Editing a nanobody against a Bdellovibrionales mRNA interferase

The starting design is a nanobody that lays all three CDR loops across a patch of strands and loops on an mRNA interferase from Bdellovibrionales. Structures and effects on binding alike are computed estimates, presumably reasonable but never measured.

Target sequence: MAAILRGQVYFCDLEPTKGREQAGIRPVLIISQEFYNTPSGTVIAMALTSKEPKVSYPLTHEIKSLKLPKRSWVKISQIRILDSQRLSKCLGQLDVAEVNKIVLGLSKLIT

Starting nanobody: DVQLQASGGGSVQAGGSLRLSCVASQNISDFMIMGWYRQVPGSQRERVALIWGTITDIAGSVEGRFTISRDNAKNSIYLQMNNLKPEDSAVYYCRASDDGIYWGQGTQVTVSS

The two are predicted to dock like this:
Amino acid sequence: MAAILRGQVYFCDLEPTKGREQAGIRPVLIISQEFYNTPSGTVIAMALTSKEPKVSYPLTHEIKSLKLPKRSWVKISQIRILDSQRLSKCLGQLDVAEVNKIVLGLSKLIT
Amino acid sequence: DVQLQASGGGSVQAGGSLRLSCVASQNISDFMIMGWYRQVPGSQRERVALIWGTITDIAGSVEGRFTISRDNAKNSIYLQMNNLKPEDSAVYYCRASDDGIYWGQGTQVTVSS
């Protein structure tokens, strides 16, 4: 399997889930770095949605630097560690500056 | 509530073709990802194909034989299954995702040798 890189977006099977966790098959944004992803066999990722959220940054962030079939938002609070076997098709990669803004949003939620 | 109606299953000899259809009760452009899964009794459902807009993802076990497509005007997705093999025999399910998860009723595909 090719290396999984920070800023890439993949189709992902999030099942099983419980309660208010984001469920289903959907794109996820990889926020962890390759040196972590490859040896661990896991990634740290955030789920995307194509439904316009009622909340704004830092809870969500509209994807700007990657063309997707629909307007999409990263749900920053839907962060998960995922086995890399859950990932299938790579849809592309965000600009580093955009990933940095998303990770800054996460920092605002937890610091 | 979203309803998904799958159809097009049936019996076919090995090497044959079938086309499955899934009609949604709402505009399919409202879903992030739709697709097809299949299940053999005693096994877990397995991913067959996914579609999001024009982006498709086909499971390796059926790559080159199956294709997935969409028709927004008919609120439908399709699974074209060519060169069918007995191991493709299963109940096929349509699935859609947005904030929730929606499953259609299955349609049986039976491939005889």

Numbering is sequential along each chain, with no antibody scheme. In CDR1, the binder's Met32 and Ile33 cover the target's Arg26 and Pro27, and Ser29 makes a backbone hydrogen bond to target Lys70. In CDR2, Leu50, Trp52, Ile55 and Asp57 gather around the target's Phe11. In CDR3, Arg95 forms a salt bridge with target Glu15, and Asp98 with target Lys51. The binder's framework Tyr37 rests against target Ile25.

The first trial puts tyrosine in place of Phe31, valine in place of Ile33 and aspartate in place of Gly53, which together reduce predicted binding. Tyr31 reaches target Ser50, and Asp53 pairs with target Lys70. Val33, however, holds only the target's Ile25, giving up Phe11, Arg26 and Pro27, and binder Met32 also leaves the latter pair. The lost packing may outweigh the new pairing, but no single edit can be blamed.

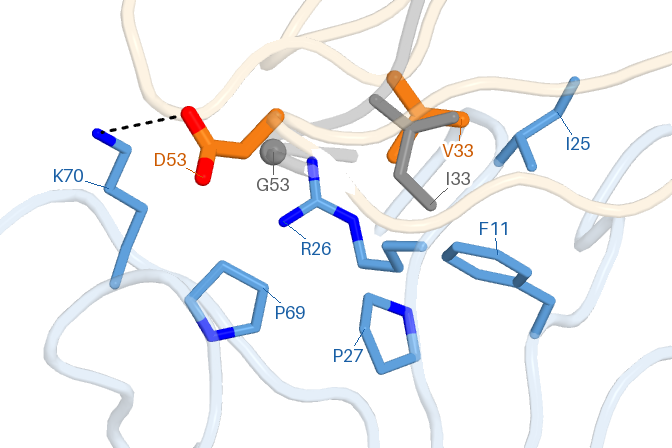
Valine in place of Ile33 and aspartate in place of Gly53, with old side chains gray, new ones orange, and target residues including Phe11, Ile25 and Lys70 blue. Here and below, any dashes link polar atoms that lie close in one sampled model; the description keeps to bonds found in a majority of the models.

With lysine in place of Asp98, predicted affinity for the target decreases sharply. The aspartate has a salt bridge to target Lys51 and a backbone hydrogen bond to target Arg26, whereas the lysine only grazes that arginine. A positive side chain is probably unwelcome between these positive neighbours.

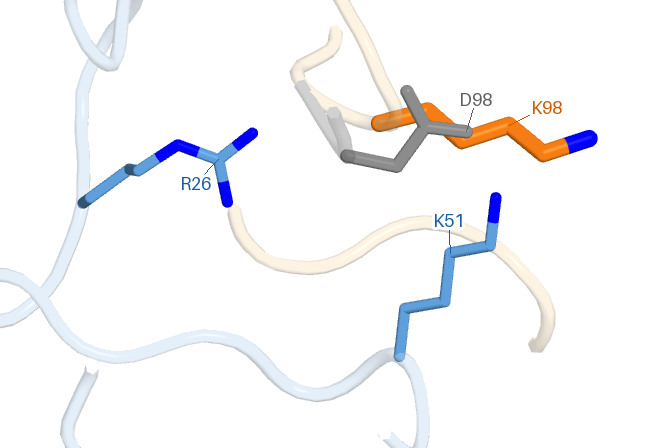
Lysine in place of Asp98, beside target Arg26 and Lys51.

Next comes leucine in place of Asp57, and computed binding goes far down. Asp57 lies against the target's Phe11 and Lys89 and hydrogen bonds to its Ser88. Leucine's side chain cannot make that bond, which may matter, but the variant has no reliable placement on the target to inspect.

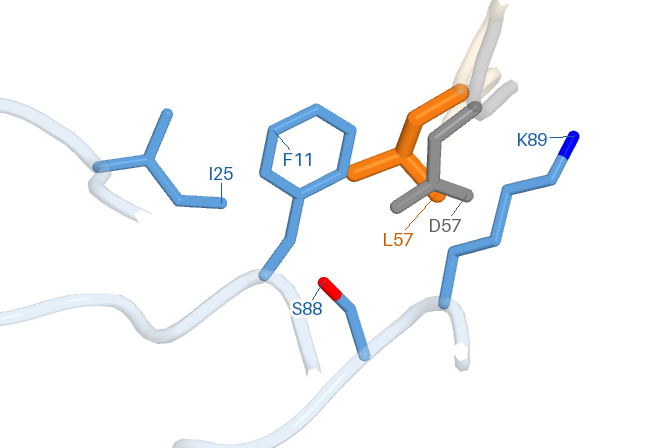
Leucine in place of Asp57, with target Phe11, Ser88 and Lys89.

Proline in place of Asp30 leaves the nanobody a weaker binder in the prediction. Asp30 only brushes target Lys70, and proline makes no lasting contact. Nearby, binder Phe31 settles on target Pro69 and Lys70, while binder Ser29 loses its backbone bond and Met32 comes off target Arg26 and Pro27. Proline's restricted backbone may be reshaping CDR1.

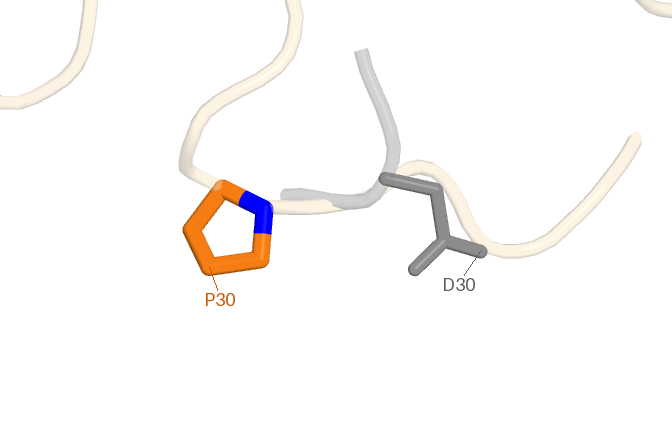
Proline in place of Asp30, with the old binder laid onto the new pose and no target residue near enough to draw.

The prediction for alanine in place of Ile55 is a large loss. Isoleucine fits among the target's Phe11, Pro69, Lys89 and Leu91, a surface that alanine's methyl group hardly reaches. The salt bridge from binder Asp98 to target Lys51 also goes. This largely hydrophobic spot seems to need more bulk than alanine offers.

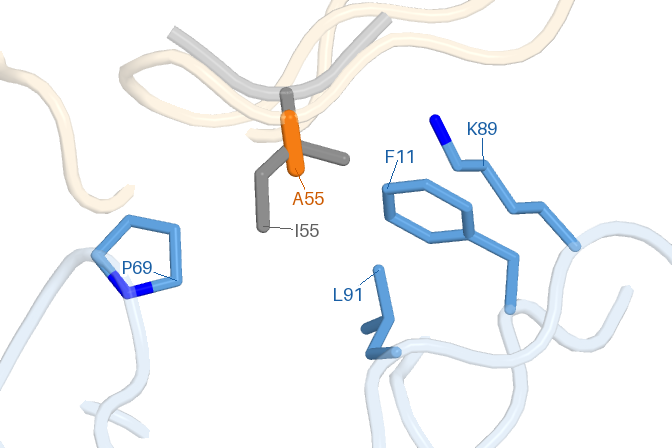
Alanine in place of Ile55, among target Phe11, Pro69, Lys89 and Leu91.

In this binder, phenylalanine in place of Asp99 greatly reduces modelled binding. The ring lies against target Lys51 as the aspartate does, but neighbouring Asp98 loses its salt bridge to that lysine. Contact alone is apparently not enough here, and the negative charge probably helps hold the loop by the basic patch.

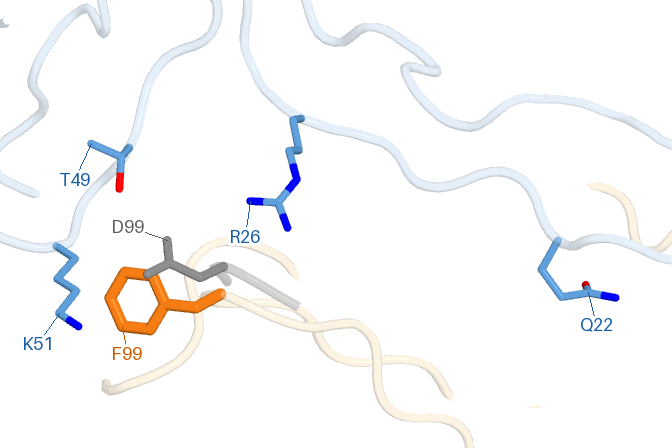
Phenylalanine in place of Asp99, near target Gln22, Arg26, Thr49 and Lys51.

With asparagine in place of Ser29, still on the starting design, predicted affinity increases. Either residue makes the backbone hydrogen bond to target Lys70, so the local contacts do not explain it. Farther off, binder Arg95 gains a salt bridge to target Asp13, and binder Ser97 meets target Ile25 and bonds to its backbone, while the binder's Tyr37 and Thr56 lose contacts. This becomes the best design so far, and Asn29 is carried forward.

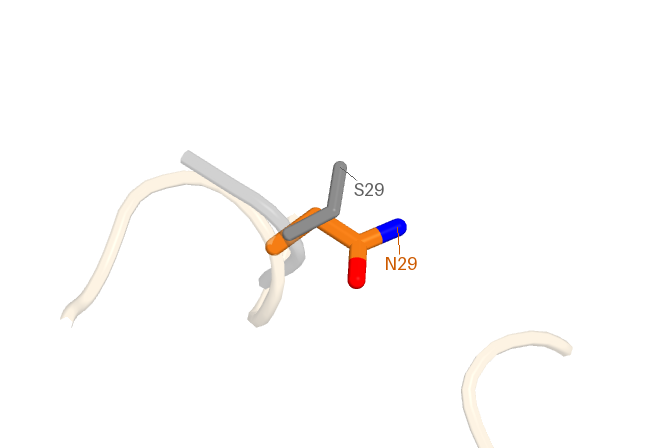
Asparagine in place of Ser29, with no target residue near enough to draw.

The next trial combines glutamate in place of Asp57, serine in place of Asp98 and threonine in place of Asp99, and expected binding goes down steeply. No dependable arrangement of the complex emerges. In the best design so far, Asp57 bonds to target Ser88, and it is now Asp99 that pairs with target Lys51. Lengthening the first acid or removing the CDR3 charges could each be responsible.

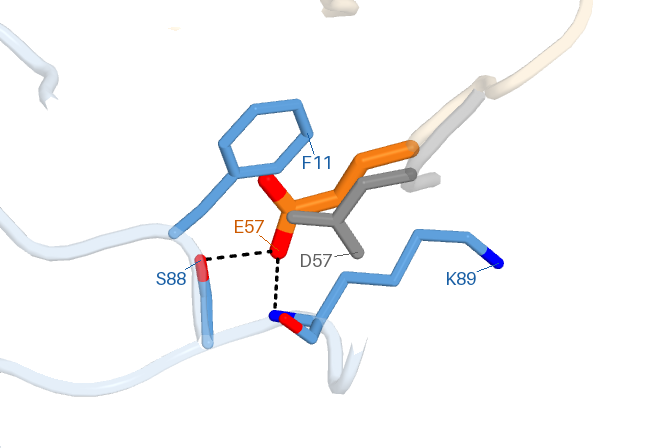
Glutamate in place of Asp57, with target Phe11, Ser88 and Lys89.

Proline in place of Phe31, asparagine in place of Asp57 and tryptophan in place of Arg95 make for a weaker predicted binder. Pro31 finds target Pro69, but Asn57 keeps only the target's Lys89, losing Phe11 and the Ser88 bond. Trp95 still covers target Ile25, yet cannot form arginine's salt bridge with target Asp13. The missing polar links are a plausible cost, though the edits are not separated.

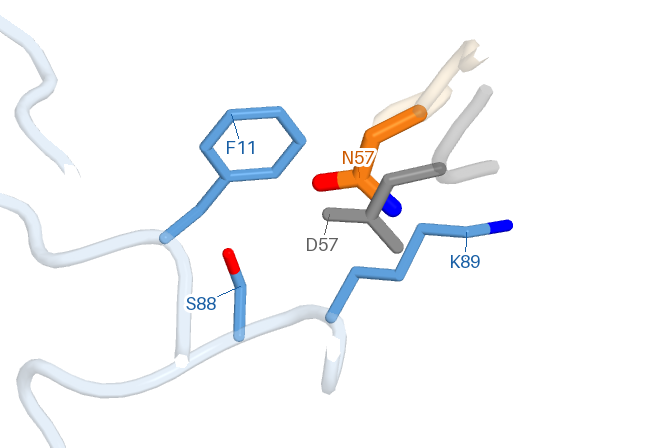
Asparagine in place of Asp57, with target Phe11, Ser88 and Lys89.

For asparagine in place of Thr56, histidine in place of Ser97 and serine in place of Asp99, the computed result is a large loss. The variant's position is too uncertain to read contacts from. Beforehand, Thr56 only skims target Lys89, Ser97 bonds to the backbone of target Ile25, and Asp99 pairs with target Lys51. Crowding by histidine and the loss of charge are both reasonable suspects.

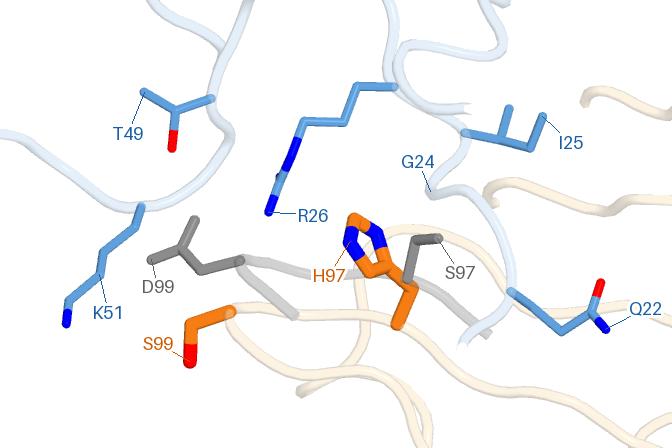
Histidine in place of Ser97 and serine in place of Asp99, near target Ile25, Arg26 and Lys51.

Tryptophan in place of Ile33 strongly reduces predicted binding. Isoleucine touches the target's Phe11, Ile25 and Arg26, while tryptophan keeps only Ile25, adding a hydrogen bond to its backbone. The binder's Leu50 and Ile55 also come away from target Phe11, which suggests that the large ring wedges the hydrophobic centre apart.

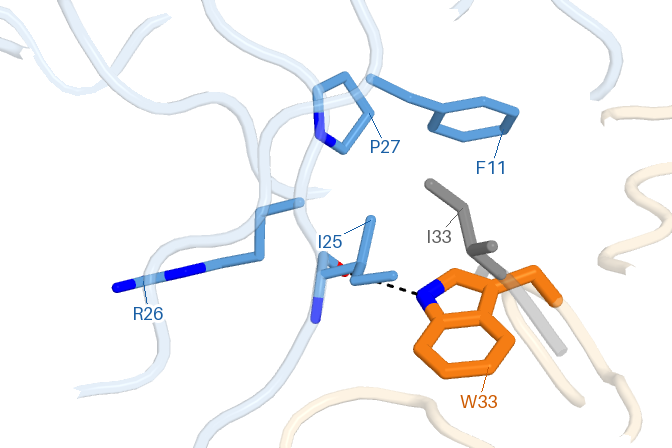
Tryptophan in place of Ile33, with target Phe11, Ile25, Arg26 and Pro27.

With phenylalanine in place of Leu50, valine in place of Ile55 and leucine in place of Ile101, modelled affinity falls a long way. Phe50 loses target Phe11, Val55 loses target Leu91, and Leu101 keeps the target's Ala23 but not its Glu15 or Gly24. All the new side chains are still hydrophobic, so shape probably matters as well as greasiness, though their shares of the loss are unknown.

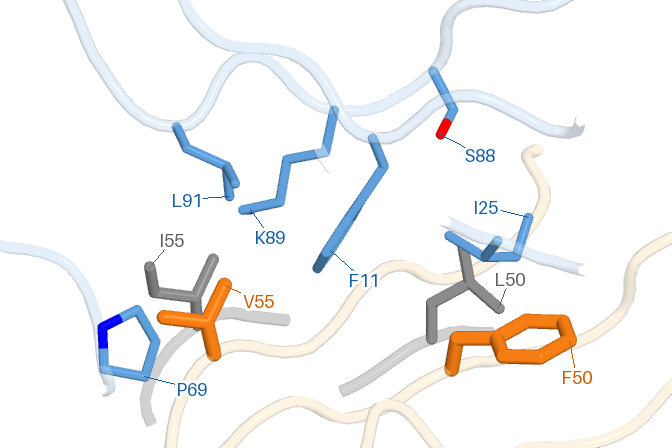
Valine in place of Ile55 and phenylalanine in place of Leu50, near target Phe11, Ile25 and Leu91.

Next is aspartate in place of Ile101, and predicted binding goes up. Isoleucine lies over the target's Glu15, Ala23 and Gly24. Aspartate keeps Gly24 but brings its charge close to Glu15, which should be unfavourable. The explanation may lie elsewhere, since binder Asp57 gains a hydrogen bond to the backbone of target Lys89, and binder Asp99 a backbone bond to target Gln22. Asp101 joins Asn29 in the best design so far.

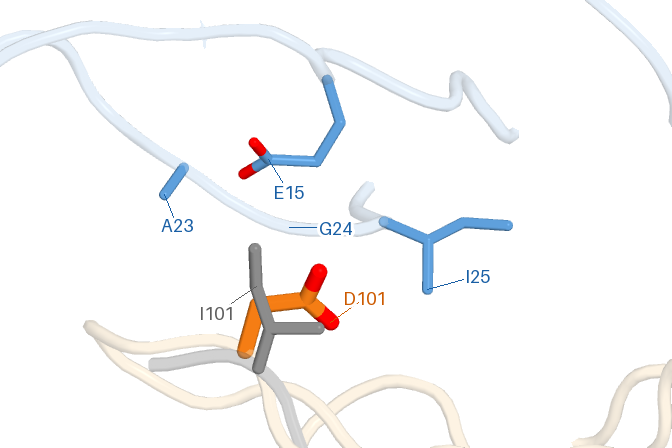
Aspartate in place of Ile101, beside target Glu15, Ala23 and Gly24.

Leucine in place of the new Asp101 leaves a binder that is expected to be weaker. It rests on target Glu15 and removes the meeting of like charges, but binder Asp57 loses its bond to the backbone of target Lys89. Aspartate has now beaten both isoleucine and leucine, perhaps through the way the whole nanobody sits.

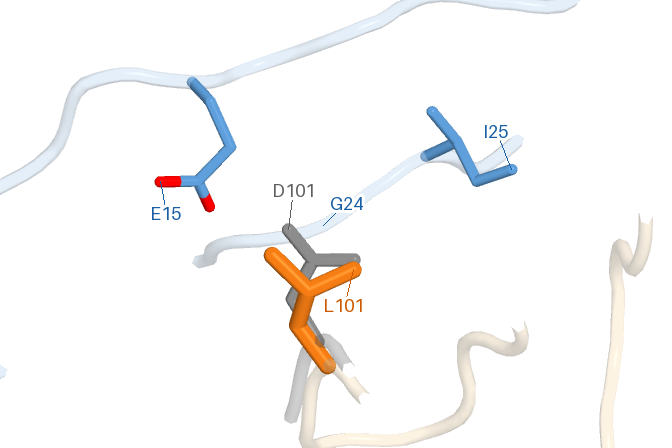
Leucine in place of Asp101, beside target Glu15, Gly24 and Ile25.

For phenylalanine in place of Asn29 with lysines in place of Arg95 and Asp99, the prediction is a large loss. Phe29 drops the backbone bond to target Lys70, and Lys99 the one to target Gln22. Lys95, although still positive, fails to keep the salt bridge with target Asp13 and scarcely reaches target Ile25. Binder Met32 also loses much of its packing, so the damage is widespread and cannot be assigned to one edit.

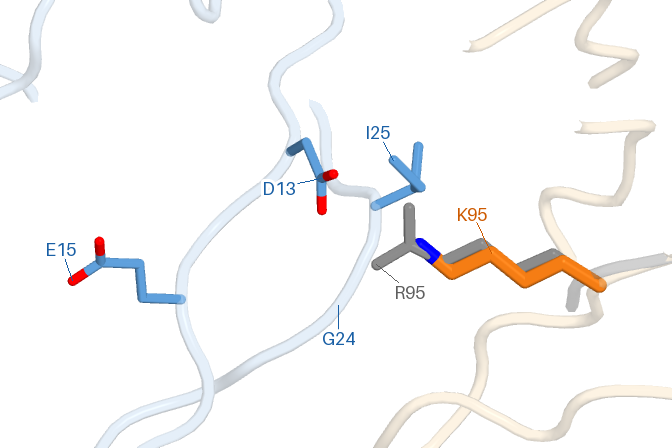
Lysine in place of Arg95, with target Asp13, Glu15 and Ile25.

Together, tryptophan in place of Phe31, aspartate in place of Gly53 and glycine in place of Asp99 reduce computed binding. Trp31 reaches target Ser50 and Asp53 pairs with target Lys70, while Gly99 lacks the bond to target Gln22. Binder Asn29 loses its backbone bond, and Met32 leaves target Arg26 and Pro27. The first trial shows a similar pattern, suggesting that a larger ring at 31, aspartate at 53, or both displace CDR1.

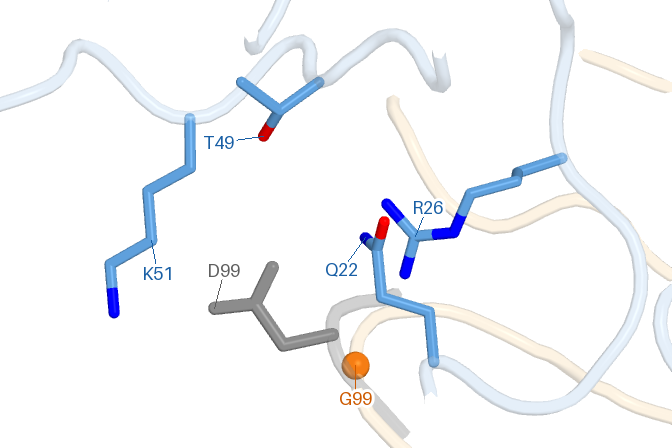
Glycine in place of Asp99, near target Gln22, Arg26, Thr49 and Lys51.

With valine in place of Ile33, phenylalanine in place of Trp52 and tyrosine in place of Thr54, predicted affinity increases. Tyr54 lies on the target's Leu68 and Pro69, where threonine has no consistent contact. Phe52 keeps tryptophan's partners and adds target Lys70, while Val33 holds the target's Phe11 and Ile25 but releases Arg26. The binder's Phe31 and Thr56 gain backbone bonds to target Lys70 and Lys89, respectively. Better aromatic coverage of the target's Pro69 loop is an appealing explanation, though no edit is isolated. All three pass into the best design so far.

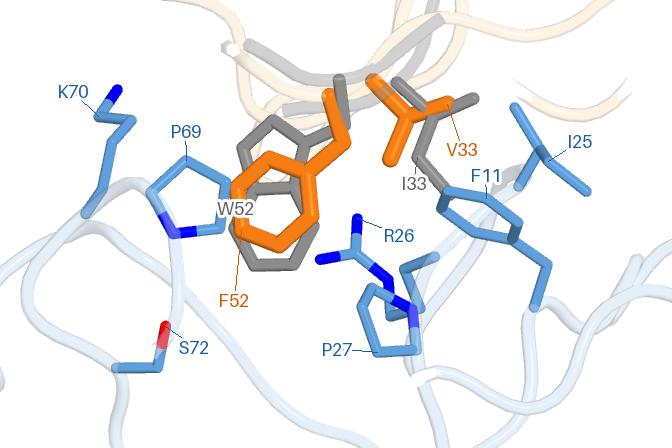
Phenylalanine in place of Trp52 and valine in place of Ile33, near target Phe11, Ile25, Pro27, Pro69 and Lys70.

Then comes glycine in place of Arg95, and modelled binding goes down. Without a side chain, the position loses its salt bridge to target Asp13 and its contact with target Ile25. Binder Tyr37 now touches that isoleucine, but apparently cannot make up for arginine's combination of reach and charge.

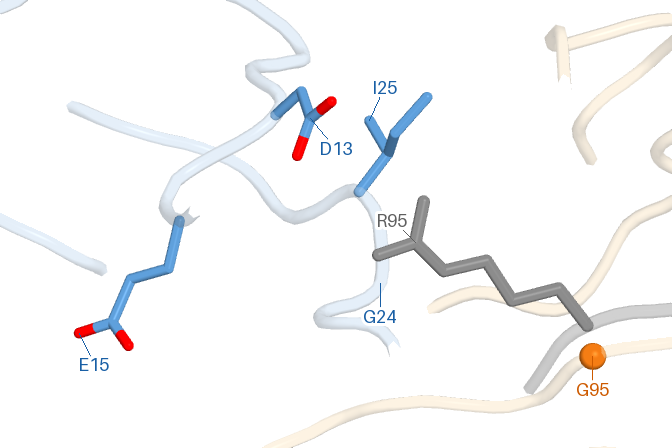
Glycine in place of Arg95, with target Asp13, Glu15 and Ile25.

Arginine in place of Gly100 leaves a binder predicted to be about equally good. Glycine only grazes target Arg26, and arginine finds no stable partner, so there seems little to gain or lose. The edit is not kept.

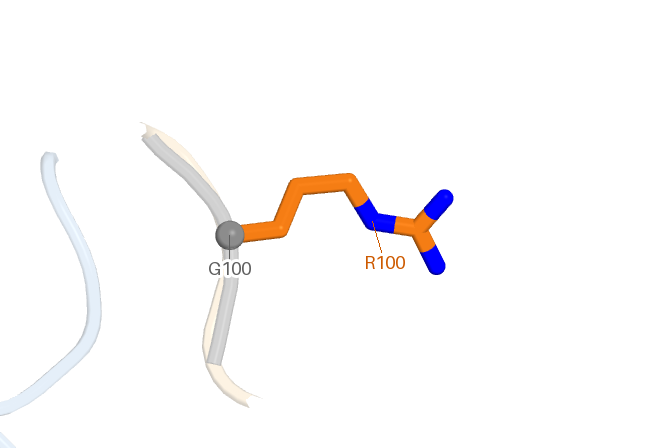
Arginine in place of Gly100, with no target residue near enough to draw.

The best design overall carries Asn29, Val33, Phe52, Tyr54 and Asp101. It is predicted to bind far better than the starting nanobody, and its interface is modelled with confidence.

Final nanobody: DVQLQASGGGSVQAGGSLRLSCVASQNINDFMVMGWYRQVPGSQRERVALIFGYITDIAGSVEGRFTISRDNAKNSIYLQMNNLKPEDSAVYYCRASDDGDYWGQGTQVTVSS

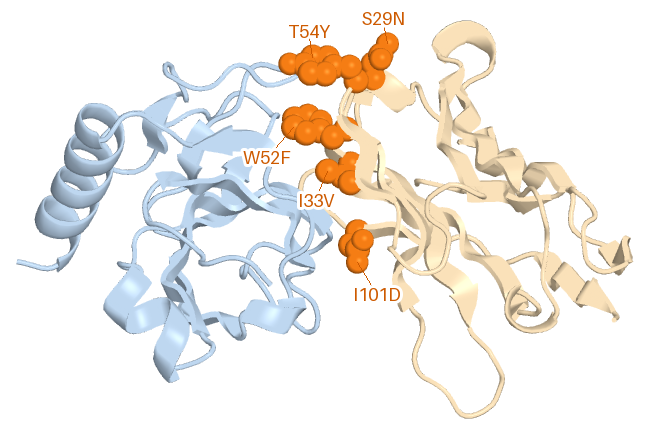
The whole final complex, with the target pale blue, the binder pale orange and side chains that differ from the start as orange spheres.

The predictions favor a closely fitted hydrophobic centre over the target's Phe11, Ile25, Pro27 and Leu91. The binder supplies it with Met32, a compact branched residue at 33, Leu50, an aromatic ring at 52 and Ile55. Tyr54, tested only alongside Val33 and Phe52, extends that surface onto target Leu68 and Pro69.

Around the centre, they favor specific polar partners: aspartate at 57 for target Ser88 and the backbone of Lys89, arginine at 95 for target Asp13, a small serine at 97 against target Ile25, and aspartates at 98 and 99 beside target Arg26 and Lys51. Asparagine at 29 and aspartate at 101 are also preferred, for reasons their own contacts leave unclear. The changes to avoid in the binder, by these predictions, are tryptophan at 33, alanine at 55, proline at 30, removal of the Arg95 side chain, a positive charge at 98, and hydrophobic replacements for the aspartates at 57, 99 and 101.